# Side-chain chemistry of a minibinder against an Aggregatibacter transcription regulator

A largely helical protein surface that mixes hydrophobic and charged side chains poses a chemical problem: a binder must cover the former without stranding the latter away from water or a partner. The target here is the positive regulator of late transcription from Aggregatibacter, and the binder is a two-helix miniprotein of 67 residues. All structures and outcomes reflect a model's computed view of the interface, and none is a laboratory measurement.

Target sequence: MTLQAKSTQEEALPSEKIKGKYEGLIGEMFDVLINEFEKNSKTKNEALELAESTVLTIANYFGGRSFYLPNGTRLKAQIRANRIFKEFKGDNMNELTRKYSLSSPHIYAILRKQQKLRKMNQ

Starting binder: DDDDDDDDDDEDLELALAFLDGLKERLKEQIKKLSGIDPEEFEELVDKIADIVEEFLLKMFDIFDDQ

Swaps always refer to the binder. Each variant is built on, and compared with, the best design so far, called the working design. Initially this is the starting binder, which the model cannot place confidently on the target.

## The connecting loop and its flanking helices

Under Leu34Glu, the predicted affinity barely moves. The swap puts a charge in the loop, but neither form docks convincingly, so it reveals little about that position.

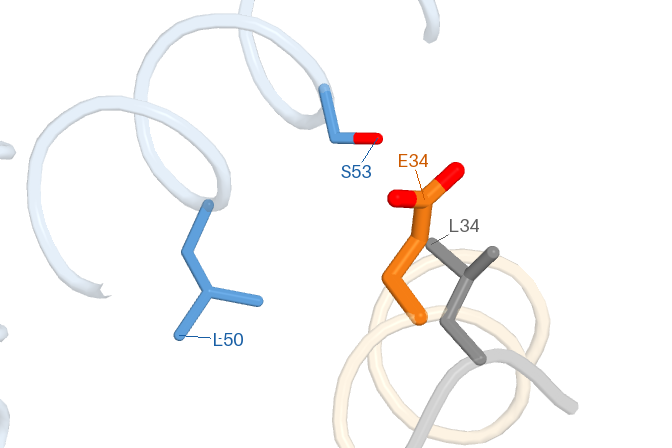
Leu34Glu near target Leu50 and Ser53, with the old binder laid onto the new pose, the old side chain gray, the new one orange and target residues blue. Throughout, dashed lines are the polar contacts of just the one model drawn; the text follows the consensus of the predictions, so the two can differ.

Predicted binding after Leu23Gln + Arg26Val + Ile52Val + Val53Ile is worse than that of the working design. Helix 1 loses a leucine and a charge, while two neighbours in helix 2 exchange a methyl group. There are no reliable contacts to explain the decline.

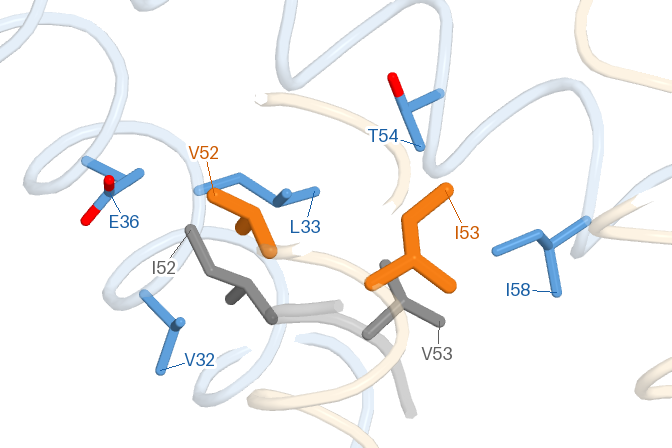
Ile52Val + Val53Ile with target Val32, Leu33, Glu36, Thr54 and Ile58.

If Asp51Glu + Lys59Arg + Phe61Met is introduced, the forecast is essentially no change. These helix 2 swaps preserve charge or hydrophobicity, and the placement stays uncertain. The starting binder remains the working design.

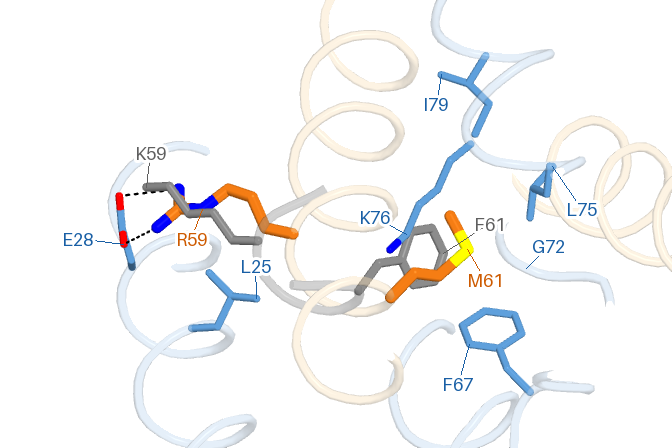
Phe61Met + Lys59Arg with target Leu25, Glu28, Gly72, Leu75 and Lys76.

## The middle of helix 2 and positions along helix 1

When introduced together, Asp12Met + Phe56Tyr + Leu57Ile + Leu58Ile improve predicted binding, and the variant becomes the working design. A credible complex now emerges. Tyr56 lies against the target's Leu25, Glu28, Met29 and Val32 and hydrogen-bonds to Glu28, which phenylalanine cannot do. Ile57 meets target Phe62, Ile58 grazes target Ile79, and Met12 in helix 1 rests on target Phe67. Tyrosine plausibly suits a hydrophobic patch with an acidic edge, although the four swaps share the credit.

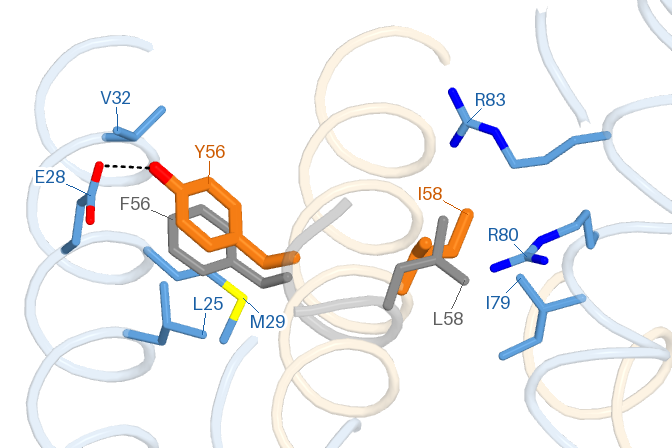
Phe56Tyr + Leu58Ile with target Leu25, Glu28, Met29, Val32 and Ile79.

With Asp9Val + Glu54His + Tyr56Gln + Phe64Tyr, the binder is predicted to hold far less tightly. The swaps remove the acids that pair with target Arg74 and Arg83, along with the ring at 56, while the ring at 64 previously made only glancing contacts. The model can no longer settle on a placement, and any of these changes may be responsible.

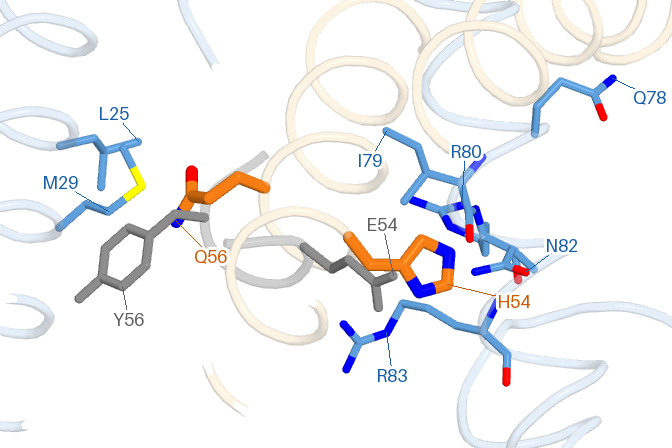
Tyr56Gln + Glu54His, laid onto the earlier design's pose, with target Leu25, Met29, Ile79 and Arg83.

Under Leu13Ala + Leu23Ile + Glu54Asp + Tyr56Trp, computed affinity falls steeply. Leu13 has no steady partner to lose, but Leu23 touches target Thr57, Glu54 spans target Ile79 and Arg83, and Tyr56 bonds to target Glu28. The replacements alter branching, reach and bulk at these contacts, and no dependable complex remains to show which matters.

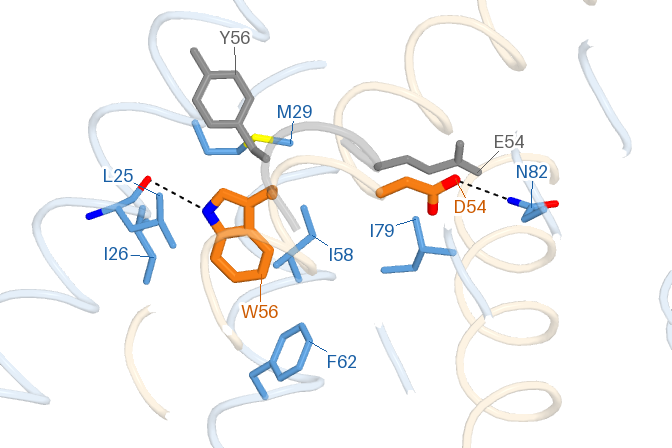
Tyr56Trp + Glu54Asp with target Leu25, Ile26, Met29, Phe62 and Ile79.

Modelled binding after Lys24Arg + Gln30Lys + Glu54Pro + Asp62Gln is poorer than the working design's, and docking is again uncertain. Lys24 and Asp62 have no consistent partners, whereas Gln30 rests on target Ser53. Proline lacks a backbone amide hydrogen and may distort helix 2 beside target Ile79, though it is not tested alone.

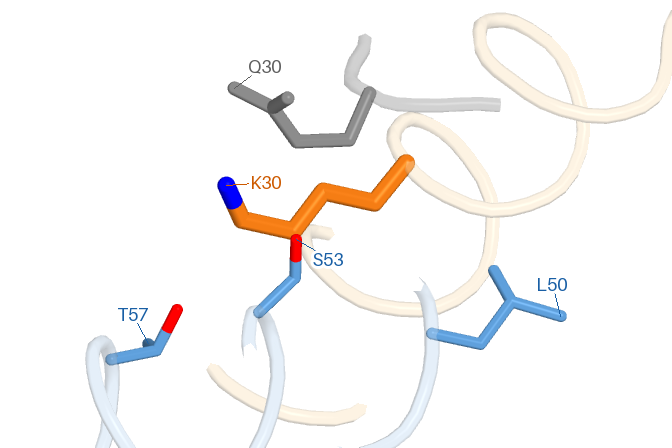
Gln30Lys with target Leu50, Ser53 and Thr57.

## The amino-terminal half of helix 1

If Leu13Asp is introduced, the prediction is an improvement, and the swap is carried forward. Leucine makes no lasting contact, whereas aspartate forms salt bridges with target Arg74 and Lys113 and touches Leu117. The binder shifts: its Leu17 gains target Leu117 and Arg118, and its Phe19 gains target Leu69, while Met12 leaves target Phe67. Since this swap stands alone, charge complementarity is a reasonable inference.

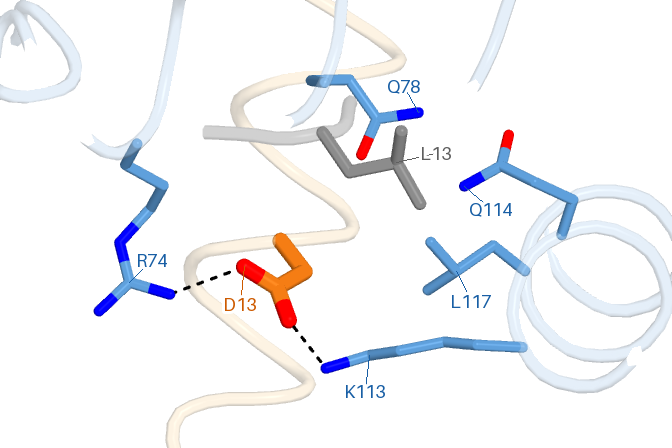
Leu13Asp with target Arg74, Lys113 and Leu117.

When introduced into this binder, Leu17Asp + Asp21Met + Ile49Arg severely impair predicted binding. Beforehand, Leu17 lies among target Gln78, Leu117 and Arg118, Asp21 brushes target Asn121, and Ile49 in helix 2 covers target Leu33, Glu36 and Phe37. Afterwards there is no reliable placement. Putting charges into two packing positions is the likely cost, even with opposite charges nearby.

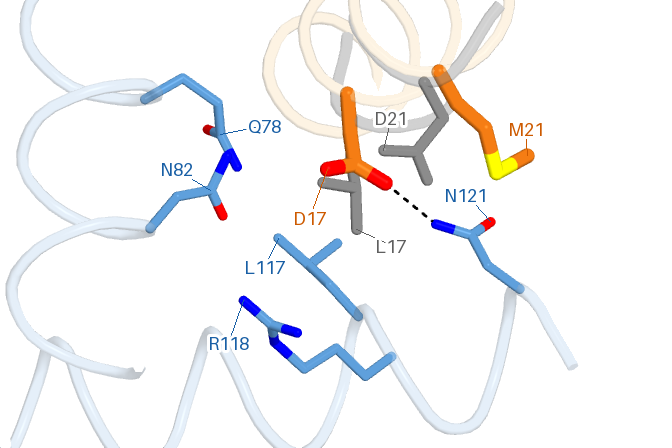
Leu17Asp + Asp21Met with target Gln78, Leu117, Arg118 and Asn121.

With Asp13Glu, the binder appears in the model to hold about as tightly, and Asp13 stays. The longer acid keeps the salt bridge to target Lys113 but loses Arg74 and Leu117, while elsewhere Gln30 gains a hydrogen bond to target Thr57. This suggests that negative charge matters more here than exact length.

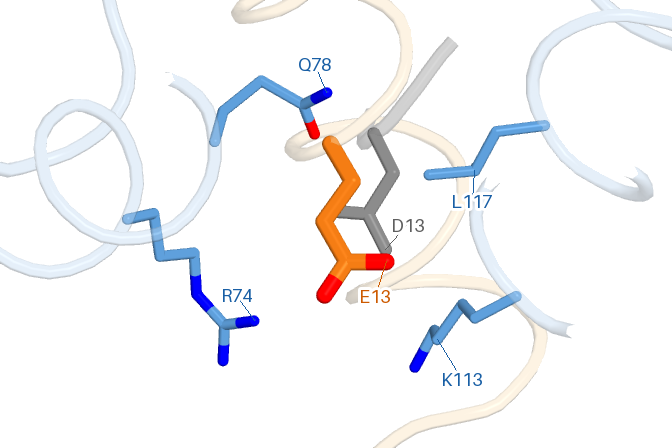
Asp13Glu with target Arg74, Lys113 and Leu117.

Under Leu15Asp + Leu20Tyr + Leu45Phe + Tyr56Ile, expected affinity drops sharply and the docking becomes unreliable. The three leucines previously touch the target at Tyr68, at Leu75, Gln78 and Ile79, and at Phe37 and Asn40, respectively. Rings may be too bulky at 20 and 45, and isoleucine offers less surface than Tyr56, but these effects cannot be separated.

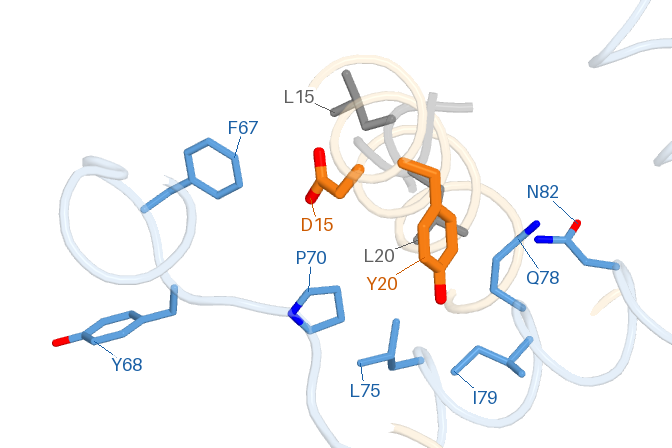
Leu20Tyr + Leu15Asp with target Tyr68, Leu75, Gln78 and Ile79.

## The faces and ends of both helices

Predicted binding after Glu14Val + Arg26Trp + Ile49Tyr + Phe61His is far worse than that of the working design. Val14 adds target Leu117 and Asn121 to its Met120 contact. Trp26 leaves target Tyr61 for Ser53, Thr54 and Thr57, and Tyr49 gains hydrogen bonds but loses target Leu33. His61 retains only Gly72 of the target's Gly72, Leu75 and Lys76, and binder Phe19 loses its hold on target Tyr61 and Phe62. The new contacts apparently fail to repay the lost hydrophobic packing.

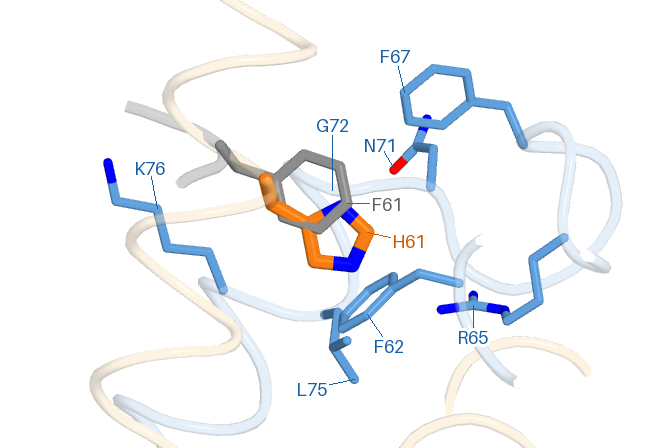
Phe61His with target Gly72, Leu75 and Lys76.

If Ala50Phe + Phe61Val + Asp65Glu is introduced, the computed verdict is improvement, and all three are kept. Position 50 has no steady partner in either form. Val61 gives up target Leu75 but keeps Gly72 and Lys76, so a ring seems unnecessary there. Glu65 preserves the salt bridge to target Lys76 and adds hydrogen bonds to Thr73, plausibly through its longer reach. Binder Lys59 also pairs with target Glu28.

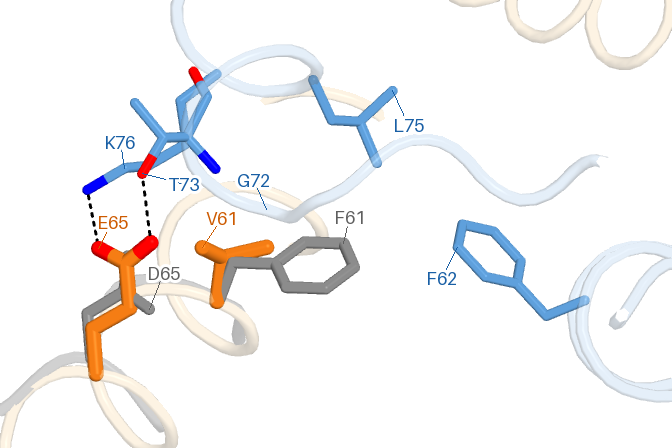
Phe61Val + Asp65Glu with target Gly72, Thr73, Leu75 and Lys76.

When introduced alone, Ile57Phe impairs predicted binding and is dropped. The ring keeps target Phe62 and Ile79 but exchanges Leu75 for the target's Ile58, and the salt bridge from binder Lys59 to Glu28 disappears. This hydrophobic site seems to fit isoleucine more closely than a broad, flat ring.

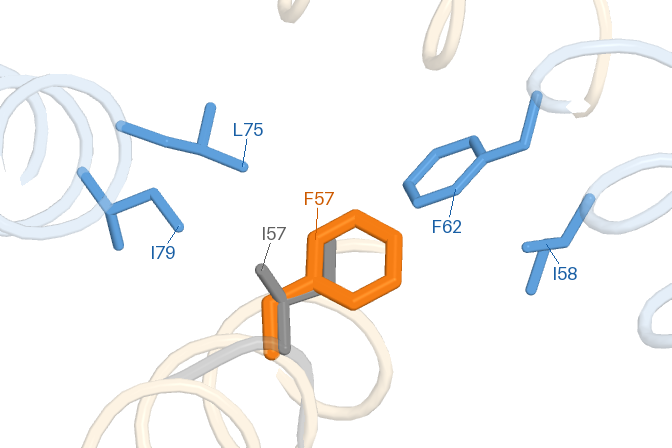
Ile57Phe with target Ile58, Phe62, Leu75 and Ile79.

With Glu14Leu + Glu41Arg + Glu54Ser + Asp66Asn, the binder is predicted to hold more tightly, and this becomes the working design. Where glutamate only skims the surface, Leu14 settles on target Leu117, Met120 and Asn121, a sensible match for a largely nonpolar patch. Arg41 turns a slight contact with target Asn40 into a hydrogen bond, and position 66 remains unengaged. Ser54 keeps target Ile79 without the salt bridge to Arg83, so that bridge is dispensable in this combination. No single swap can be credited.

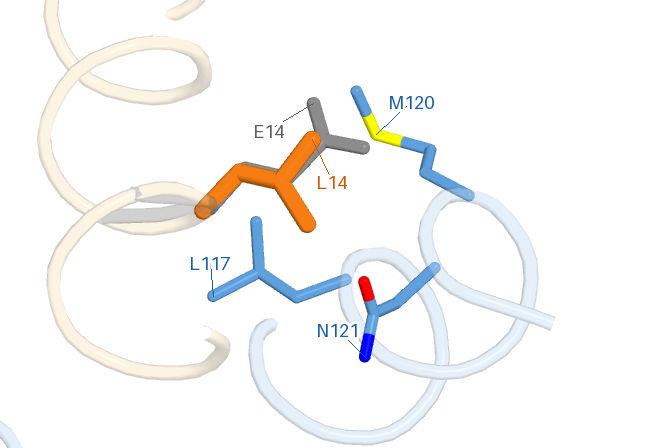
Glu14Leu with target Leu117, Met120 and Asn121.

## The hydrophobic centre and its polar rim

Under Asp47Glu + Glu55Tyr + Tyr56Trp + Ile57Val, predicted affinity moves downward. Glu47 still pairs with target Lys86, and Val57 keeps the partners of isoleucine. Trp56 reaches further hydrophobic residues, including target Tyr22, Ile26 and Phe62, but forfeits the hydrogen bond to Glu28, while Tyr55 loses the salt bridge to target Arg83. The polar losses may outweigh the extra packing, and the variant is set aside.

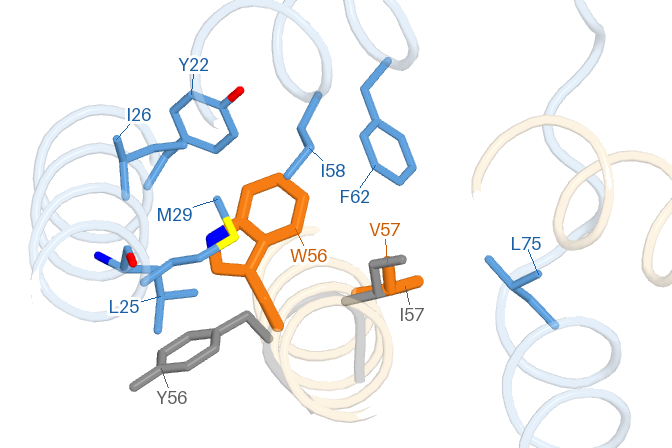
Tyr56Trp + Ile57Val with target Tyr22, Leu25, Ile26, Met29, Phe62 and Leu75.

Computed binding after Leu15Gln + Ile31Glu + Asp47Glu + Glu65Asn is weaker than the working design's. Position 15 now has no regular partner in either form, and Glu47 again holds target Lys86. Glu31 places a charge against target Phe37, previously met by isoleucine. Neutral Asn65 keeps one hydrogen bond to target Thr73 but loses the backbone bond and the Lys76 salt bridge. Either change could explain the decline.

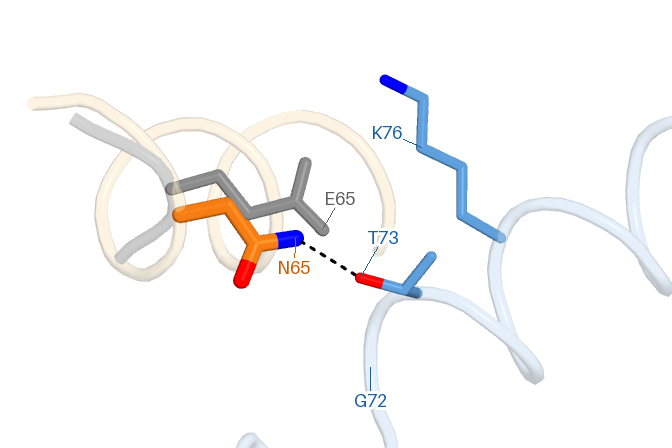
Glu65Asn with target Gly72, Thr73 and Lys76.

If Phe19Tyr + Glu55Lys + Asp62Lys is introduced, the model expects impairment. Phe19 nestles among target Tyr61, Phe62, Arg65, Leu69 and Leu75, whereas Tyr19 keeps only the backbone hydrogen bond to Tyr61, perhaps because its hydroxyl has no room. The two lysines abolish salt bridges to target Arg83 and Lys76 and bring positive charge toward a basic surface.

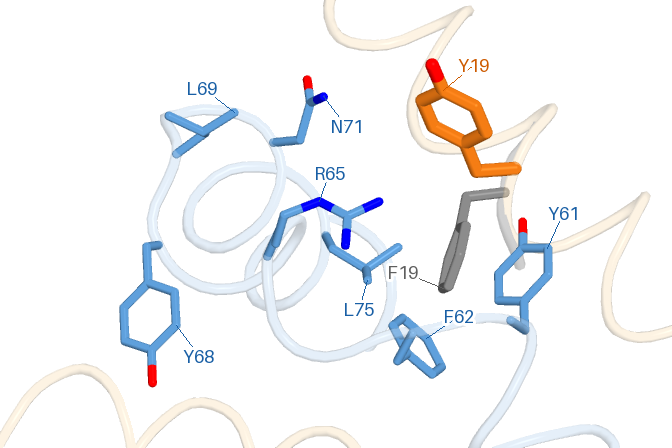
Phe19Tyr with target Tyr61, Phe62, Arg65, Leu69 and Leu75.

## The assembled interface

The best design overall combines Asp12Met + Phe56Tyr + Leu57Ile + Leu58Ile, Leu13Asp, Ala50Phe + Phe61Val + Asp65Glu, and Glu14Leu + Glu41Arg + Glu54Ser + Asp66Asn. Its interface is modelled with confidence, and its predicted binding far exceeds that of the starting binder.

Final binder: DDDDDDDDDDEMDLLALAFLDGLKERLKEQIKKLSGIDPERFEELVDKIFDIVSEYIIKMVDIFENQ

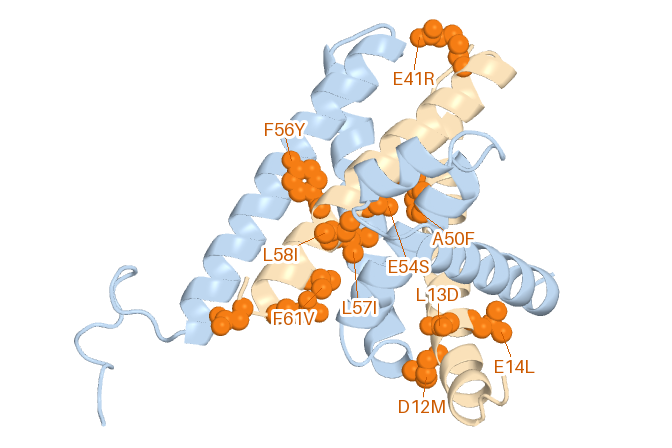
The final complex, with the target pale blue, the binder pale orange and side chains that differ from the start shown as orange spheres.

The predictions favor a closely fitted hydrophobic centre: binder Phe19, Leu20 and Ile57 around target Phe62, Leu75 and Ile79, with Tyr56 covering target Leu25 and Met29 while bonding to Glu28. Aliphatic side chains extend this surface, at 14 and 17 against target Leu117 and at 31, 45 and 49 against target Phe37.

Around it, they favor acids facing the target's basic residues: 13 toward Lys113 and Arg74, 47 toward Lys86, 55 toward Arg83, and 62 and 65 toward Lys76. They disfavor phenylalanine at 57, charges in the packing positions 17, 31 and 49, a hydroxyl on the ring at 19, replacement of Tyr56, and lysines opposite the basic rim. Only the preferences at 13 and 57 rest on single swaps, and the rest are inferred from modelled contacts and from variants carrying several changes.